A binder for this site has to grip a largely helical surface that mixes acidic and polar side chains with small nonpolar ones and glycines, which offer only backbone. The site belongs to a DUF1330 domain-containing protein from Gammaproteobacteria, and the binder is a nanobody. Every structure and every effect on binding described here comes from computation, not from measurement.

Target sequence: MAVIMVSTLKVKDWDLLAEYRKGAGPIVRGHGGELLGRSNAPECLHGTPADSVVLFRFPSREAVDVWLNDPEYAKLKPLRDRAADITLLVIDAPAP

Starting nanobody: QVQLVESGGALVQPGGSLRLSCAASGFISSIALFRWYRQAPGKEREWVAGIFTEDGFTSYEDSVKGRFTISRDDARNTVYLQMNSLKPEDTAVYYCAAMARGRSSPNAYENYWGQGTQVTVSS

Residues are numbered sequentially along each chain, not by an antibody scheme. Each mutant is made from the incumbent, the best design so far, and compared with it. All swaps are in the nanobody.

## L33A

What happens when L33, in CDR1, shrinks to alanine?

Predicted affinity decreases sharply with L33A. The leucine rests against the target's H31, whereas the mutant cannot be placed on the target with confidence. A methyl group is probably too short to reach the histidine ring. The starting design remains the incumbent.

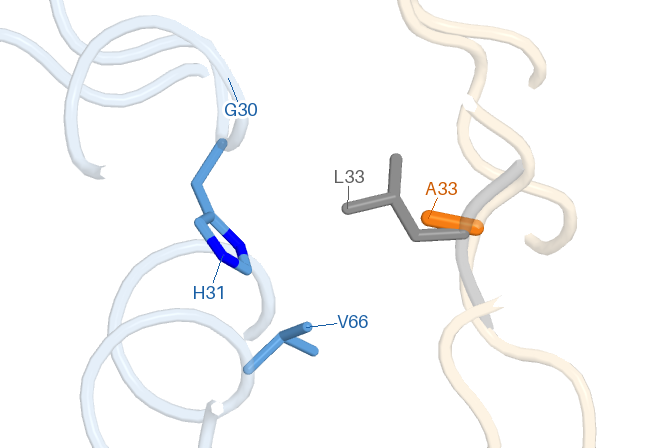
L33A laid onto the earlier design's pose, with the old side chain in gray, the new one in orange and target residues G30, H31 and V66 in blue. These views use one predicted model apiece and draw its polar contacts as dashes; the discussion ignores those that don't recur across predictions.

## Y109F

Does Y109, in CDR3, need its hydroxyl?

Apparently not: Y109F leaves predicted affinity about the same. Phenylalanine lies against the target's V66 and N69 just as tyrosine does, which suggests that the ring does the work. The incumbent keeps its tyrosine.

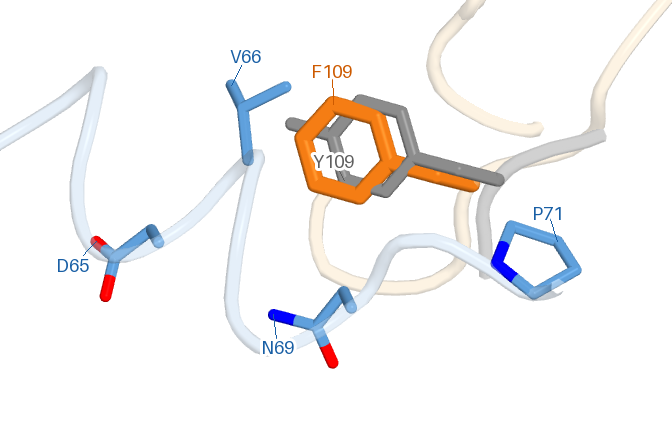
Y109F beside target residues D65, V66, N69 and P71.

## L33I

How does leucine's isomer fare at position 33?

L33I brings a large decrease in predicted affinity. Where leucine meets the target's H31, isoleucine yields no reliable model of the complex. The two are equal in size and similarly hydrophobic, so shape is the likely issue: isoleucine branches closer to the backbone.

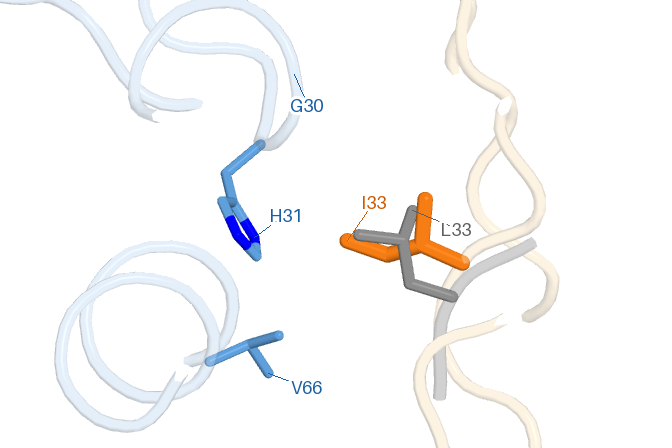
L33I with target residues G30, H31 and V66.

## S59N/M99H

What comes of pairing an asparagine in CDR2 with a histidine in CDR3?

Predicted affinity decreases for S59N/M99H. In the incumbent, S59 only grazes the target's R29, G30 and G32, while M99 nestles against the target's H31, V66 and D70. The mutant's placement is uncertain. A rigid, polar histidine may be a poor substitute for flexible methionine, but the two swaps cannot be judged separately.

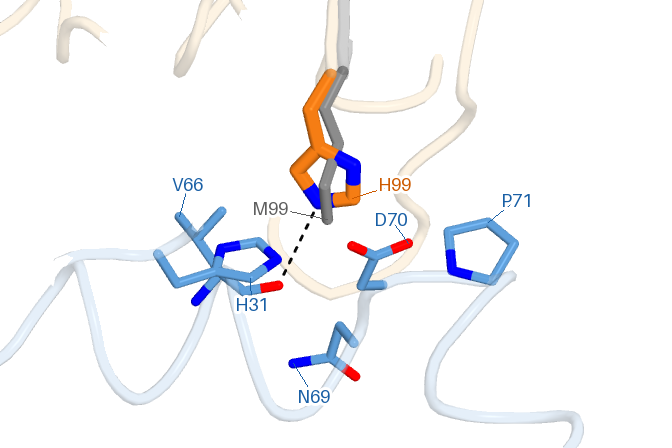
M99H among target residues H31, V66, N69, D70 and P71.

## L33K

Can lysine take the place of L33?

With L33K, predicted affinity decreases steeply. Leucine's contact with the target's H31 gives way to a complex with no dependable arrangement. Lysine has a long hydrocarbon stem, but it ends in a charge that is presumably costly to bury here.

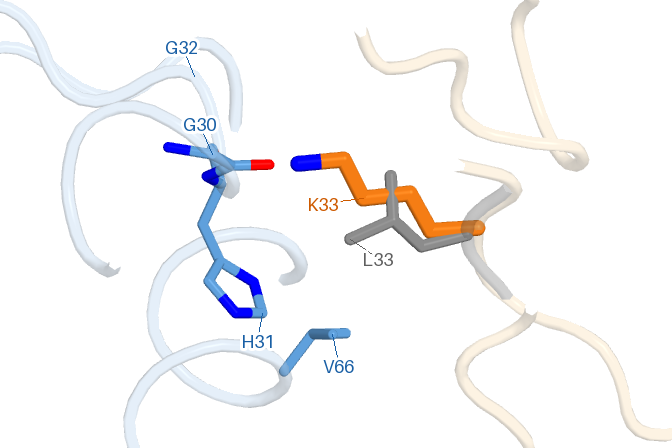
L33K laid onto the earlier design's pose, near target residues G30, H31, G32 and V66.

## M99Y

How does a large aromatic do at position 99 of CDR3?

M99Y greatly decreases predicted affinity. Methionine can bend to fit among the target's H31, V66 and D70, and a broad, rigid tyrosine probably cannot. The mutant has no trustworthy pose, so crowding remains an inference.

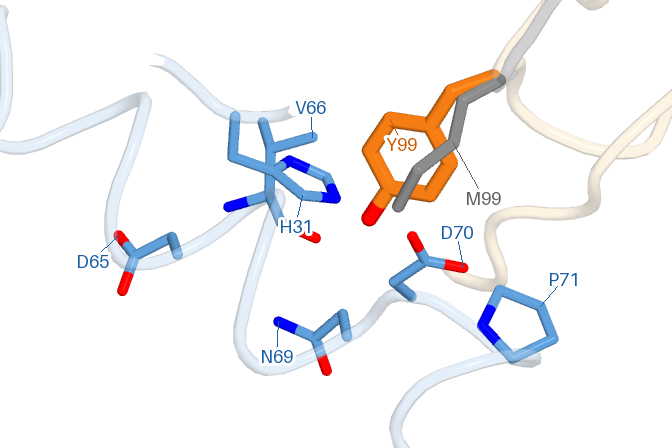
M99Y laid onto the earlier design's pose, with target residues including H31, V66 and D70.

## E54R

What does reversing the charge of E54, in CDR2, do?

Predicted affinity increases with E54R. The original glutamate sits close to the target's E62, negative charge beside negative charge. Arginine instead lies along E62 and forms a salt bridge with it, so one swap plausibly removes a repulsion and adds an attraction. This mutant becomes the incumbent.

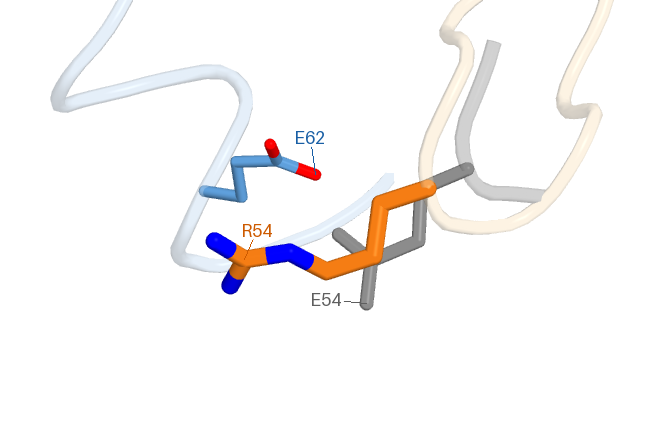
E54R next to target residue E62.

## R35Y/F57I

What if R35 in CDR1 becomes tyrosine while F57 in CDR2 becomes isoleucine?

The result of R35Y/F57I is a large decrease in predicted affinity. Beforehand, R35 makes a salt bridge with the target's D70 and F57 leans on the target's P59; afterward, no convincing complex emerges. Tyrosine lacks the positive charge, and isoleucine lacks the aromatic face that often suits proline. Either loss could be responsible.

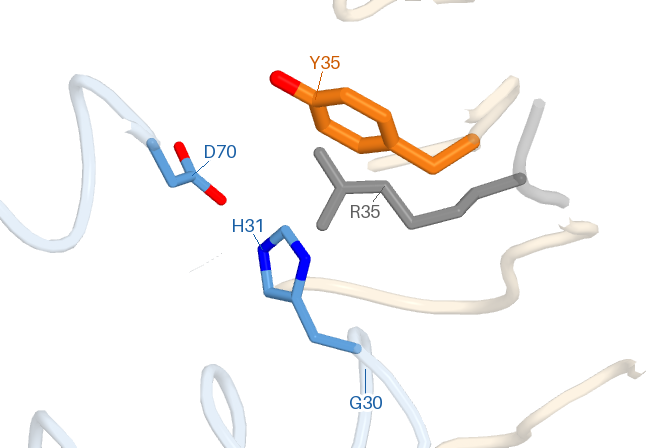
R35Y with target residues G30, H31 and D70.

## G102L/S104G

What follows when CDR3 loses one glycine and gains another?

G102L/S104G increases predicted affinity. Neither position touches the target consistently, before or after, so the contacts do not explain the gain. Moving a glycine might alter the shapes the loop prefers, though neither swap can be credited alone. Both join R54 in the new incumbent.

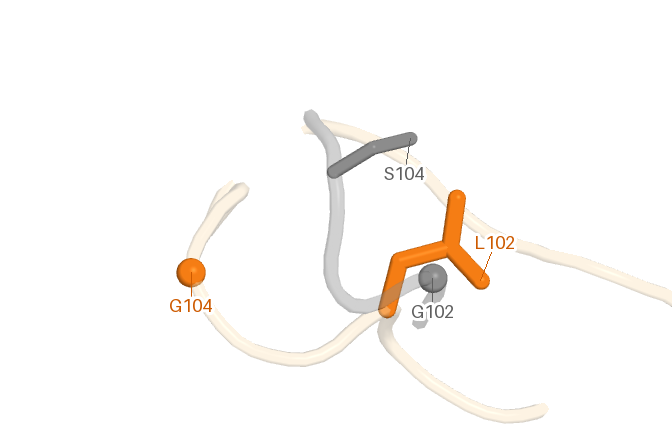
G102L/S104G, with no target residue near enough to be drawn.

## L33T/R35H

How does CDR1 respond to threonine at 33 and histidine at 35?

Predicted affinity decreases heavily for L33T/R35H. The incumbent uses these positions to cover the target's H31 and pair with its D70, and the mutant cannot be positioned reliably. Threonine branches near the backbone, as isoleucine does, while histidine is shorter than arginine and mostly neutral. Both swaps may contribute.

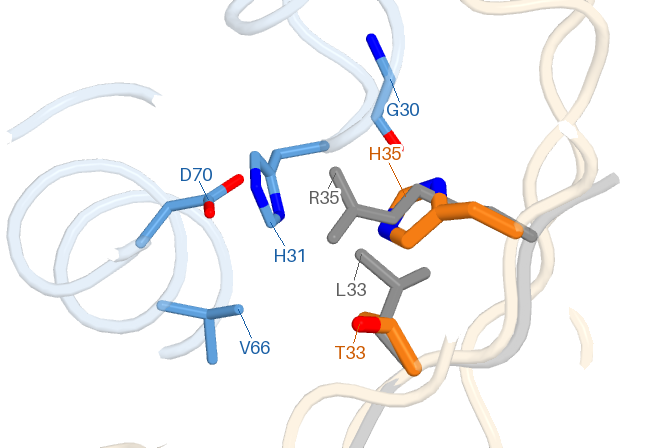
L33T/R35H beside target residues G30, H31, V66 and D70.

## Y109V

Can valine stand in for the ring at position 109?

A large decrease in predicted affinity follows Y109V. Tyrosine spans the target's V66 and N69, but valine reaches only N69. Since phenylalanine keeps both contacts and is tolerated, the position seems to need the reach and breadth of a ring.

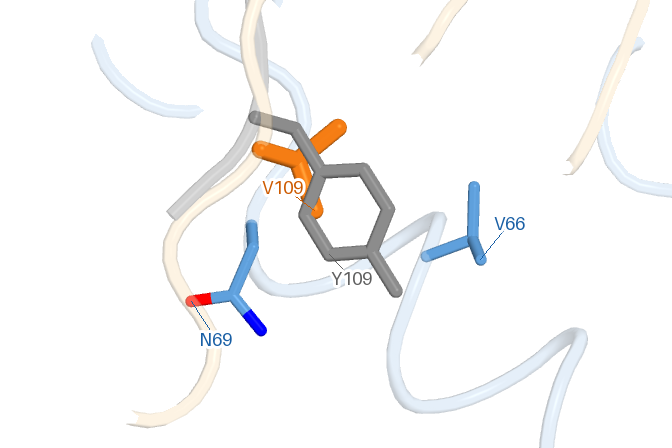
Y109V with target residues V66 and N69.

## A32F

What does added bulk do at A32, in CDR1?

A32F decreases predicted affinity by a wide margin. Alanine makes only glancing contact with the target's E62 and V66, and with phenylalanine there is no well-defined complex. Light contact need not mean spare room: the ring may collide with the target or disturb its own loop.

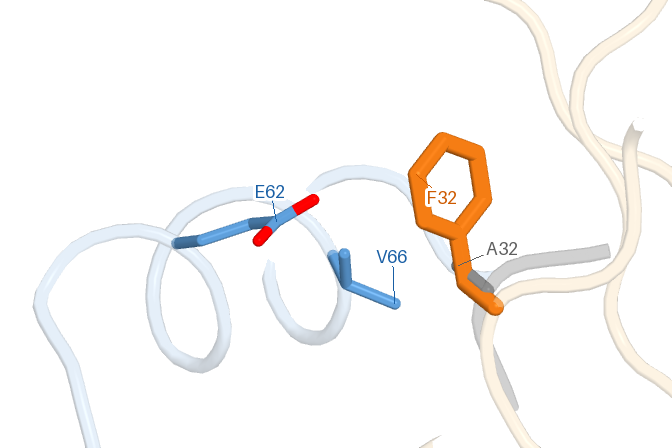
A32F near target residues E62 and V66.

## R35Y/F52H

How does tyrosine at 35 fare alongside histidine at 52, in CDR2?

For R35Y/F52H, predicted affinity decreases sharply. The incumbent's R35 pairs with the target's D70, and its F52 covers the target's H31 and A63. The mutant, whose pose is unresolved, gives up that charge and has a smaller, more polar ring at 52. R35Y is common to two poor mutants, but neither isolates it.

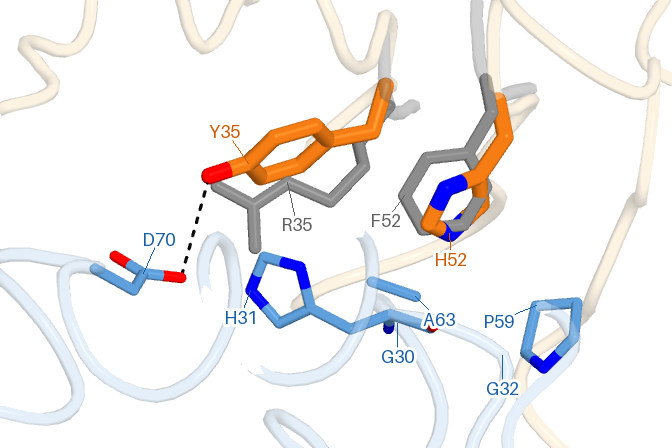
R35Y/F52H with target residues including H31, P59, A63 and D70.

## R35N/M99L

What happens with asparagine at 35 and leucine at 99?

R35N/M99L produces a steep decrease in predicted affinity. Asparagine loses the salt bridge to the target's D70 and merely brushes its G30. Leucine keeps methionine's contacts with the target's V66 and D70 but misses H31. Both replacements appear to lack reach, although their shares of the loss are unknown.

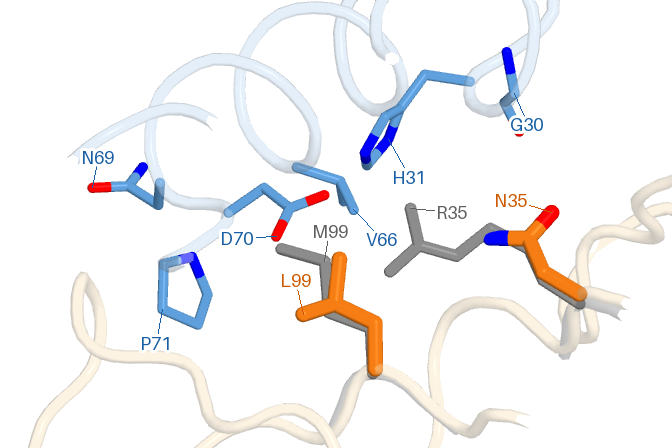
R35N/M99L among target residues including G30, H31, V66 and D70.

## S59F

What does added bulk do at S59, in CDR2?

Predicted affinity increases greatly with S59F. Serine hardly reaches the target's R29, G30 and G32, whereas phenylalanine lies across G30, H31 and G32. Glycines leave the backbone exposed, which probably gives a flat ring a good surface to rest on.

Elsewhere, the nanobody's R35 gains a hydrogen bond to the backbone of the target's G30, and its F52 now meets the target's P59, suggesting a closer overall fit. S59F is carried forward in the new incumbent.

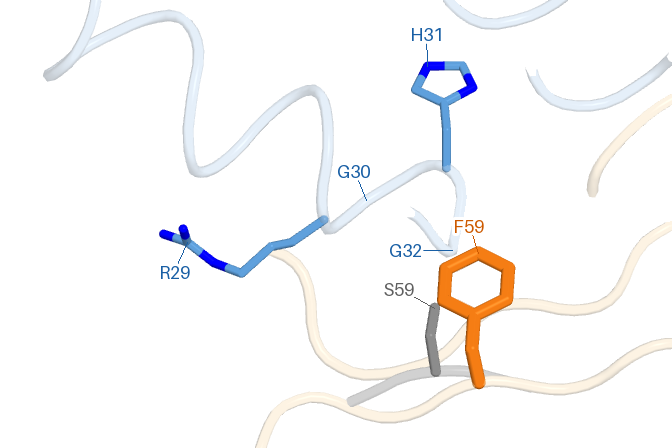
S59F beside target residues R29, G30, H31 and G32.

## F59N

How does a polar amide compare with the ring at 59?

F59N causes a large decrease in predicted affinity. Asparagine hydrogen-bonds to the backbone of the target's R29 and still touches G32, but it no longer covers G30 and H31. The nanobody also loses the contacts from R35 to the target's G30 and from F52 to its P59. The new hydrogen bond apparently cannot make up for that packing.

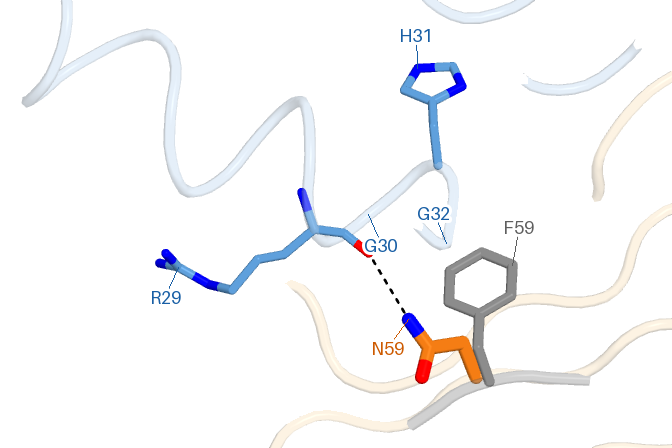
F59N with target residues R29, G30, H31 and G32.

## F57M/Y109G

What if F57 becomes methionine and Y109 becomes glycine?

Predicted affinity decreases strongly for F57M/Y109G. Methionine preserves the contact with the target's P59, but glycine gives up tyrosine's hold on the target's V66 and N69 and only skims N69 and P71.

The wider interface shifts too. The nanobody's R101 gains a salt bridge to the target's E62, and its L102 meets the target's D65, while its R54 stops packing against E62 and its N111 loses a hydrogen bond to the target's D70. Y109V makes the missing ring at 109 a likely cause, though F57M may contribute.

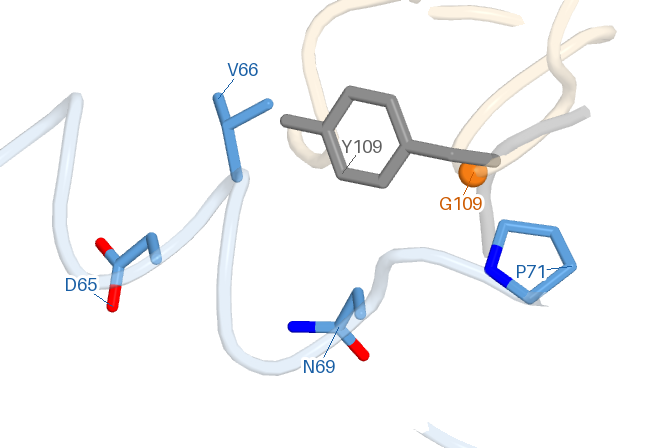
Y109G near target residues D65, V66, N69 and P71.

## F59S/N107R

How does serine at 59 combine with arginine at 107, in CDR3?

With F59S/N107R comes a large decrease in predicted affinity. Position 107 scarcely touches the target's N69 with either side chain. Serine trades the ring's packing for faint contact with the target's R29 and G32, and the links from R35 to the target's G30 and from F52 to its P59 vanish again.

The nanobody's L33 and F52 pick up the target's V66, apparently without compensating. Given the effect of S59F alone, removing that ring is the likelier cause.

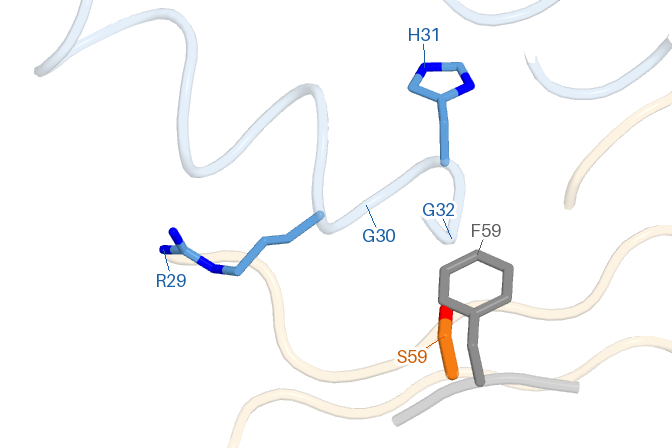
F59S beside target residues R29, G30, H31 and G32.

## E110M

Does the charge on E110, in CDR3, matter?

Predicted affinity is essentially unchanged by E110M. Glutamate and methionine both make only marginal contact with the target's P71, so this position probably contributes little either way. The incumbent keeps E110.

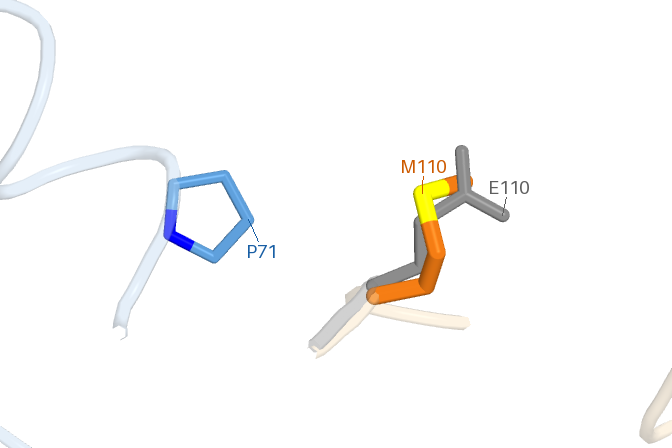
E110M next to target residue P71.

## The best design and what the target favors

The best design overall is E54R/S59F/G102L/S104G, with a confidently modelled interface and a predicted affinity far above that of the start.

Its sequence: QVQLVESGGALVQPGGSLRLSCAASGFISSIALFRWYRQAPGKEREWVAGIFTRDGFTFYEDSVKGRFTISRDDARNTVYLQMNSLKPEDTAVYYCAAMARLRGSPNAYENYWGQGTQVTVSS

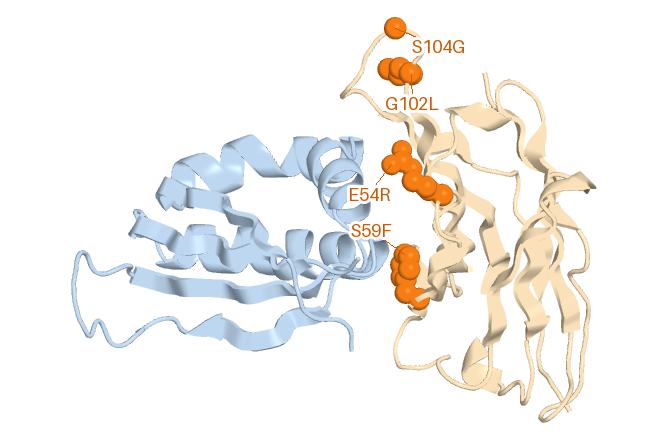
The whole final complex, with the target in pale blue, the nanobody in pale orange and the side chains that differ from the start as orange spheres.

The predictions favor well-fitted nonpolar side chains around the target's H31 and V66: leucine at nanobody position 33, flexible methionine at 99 and an aromatic ring, tyrosine or phenylalanine, at 109. They strongly favor phenylalanine at 59, over the target's G30, H31 and G32. The nanobody's F52, F57 and framework W47 complete the packing, though none is tested alone.

Around this packing, the favored design answers the target's acids with arginines, R54 for the target's E62 and R35 for its D70, which also takes a hydrogen bond from the nanobody's N111. The case for R35 rests only on paired swaps. L102 and G104 in CDR3 are favored together, without steady contact.

The predictions argue against a negative charge at 54, a bulky ring at 32 or 99, and small side chains at 59 or 109. They also argue against replacing L33, where even isoleucine is expected to weaken binding greatly.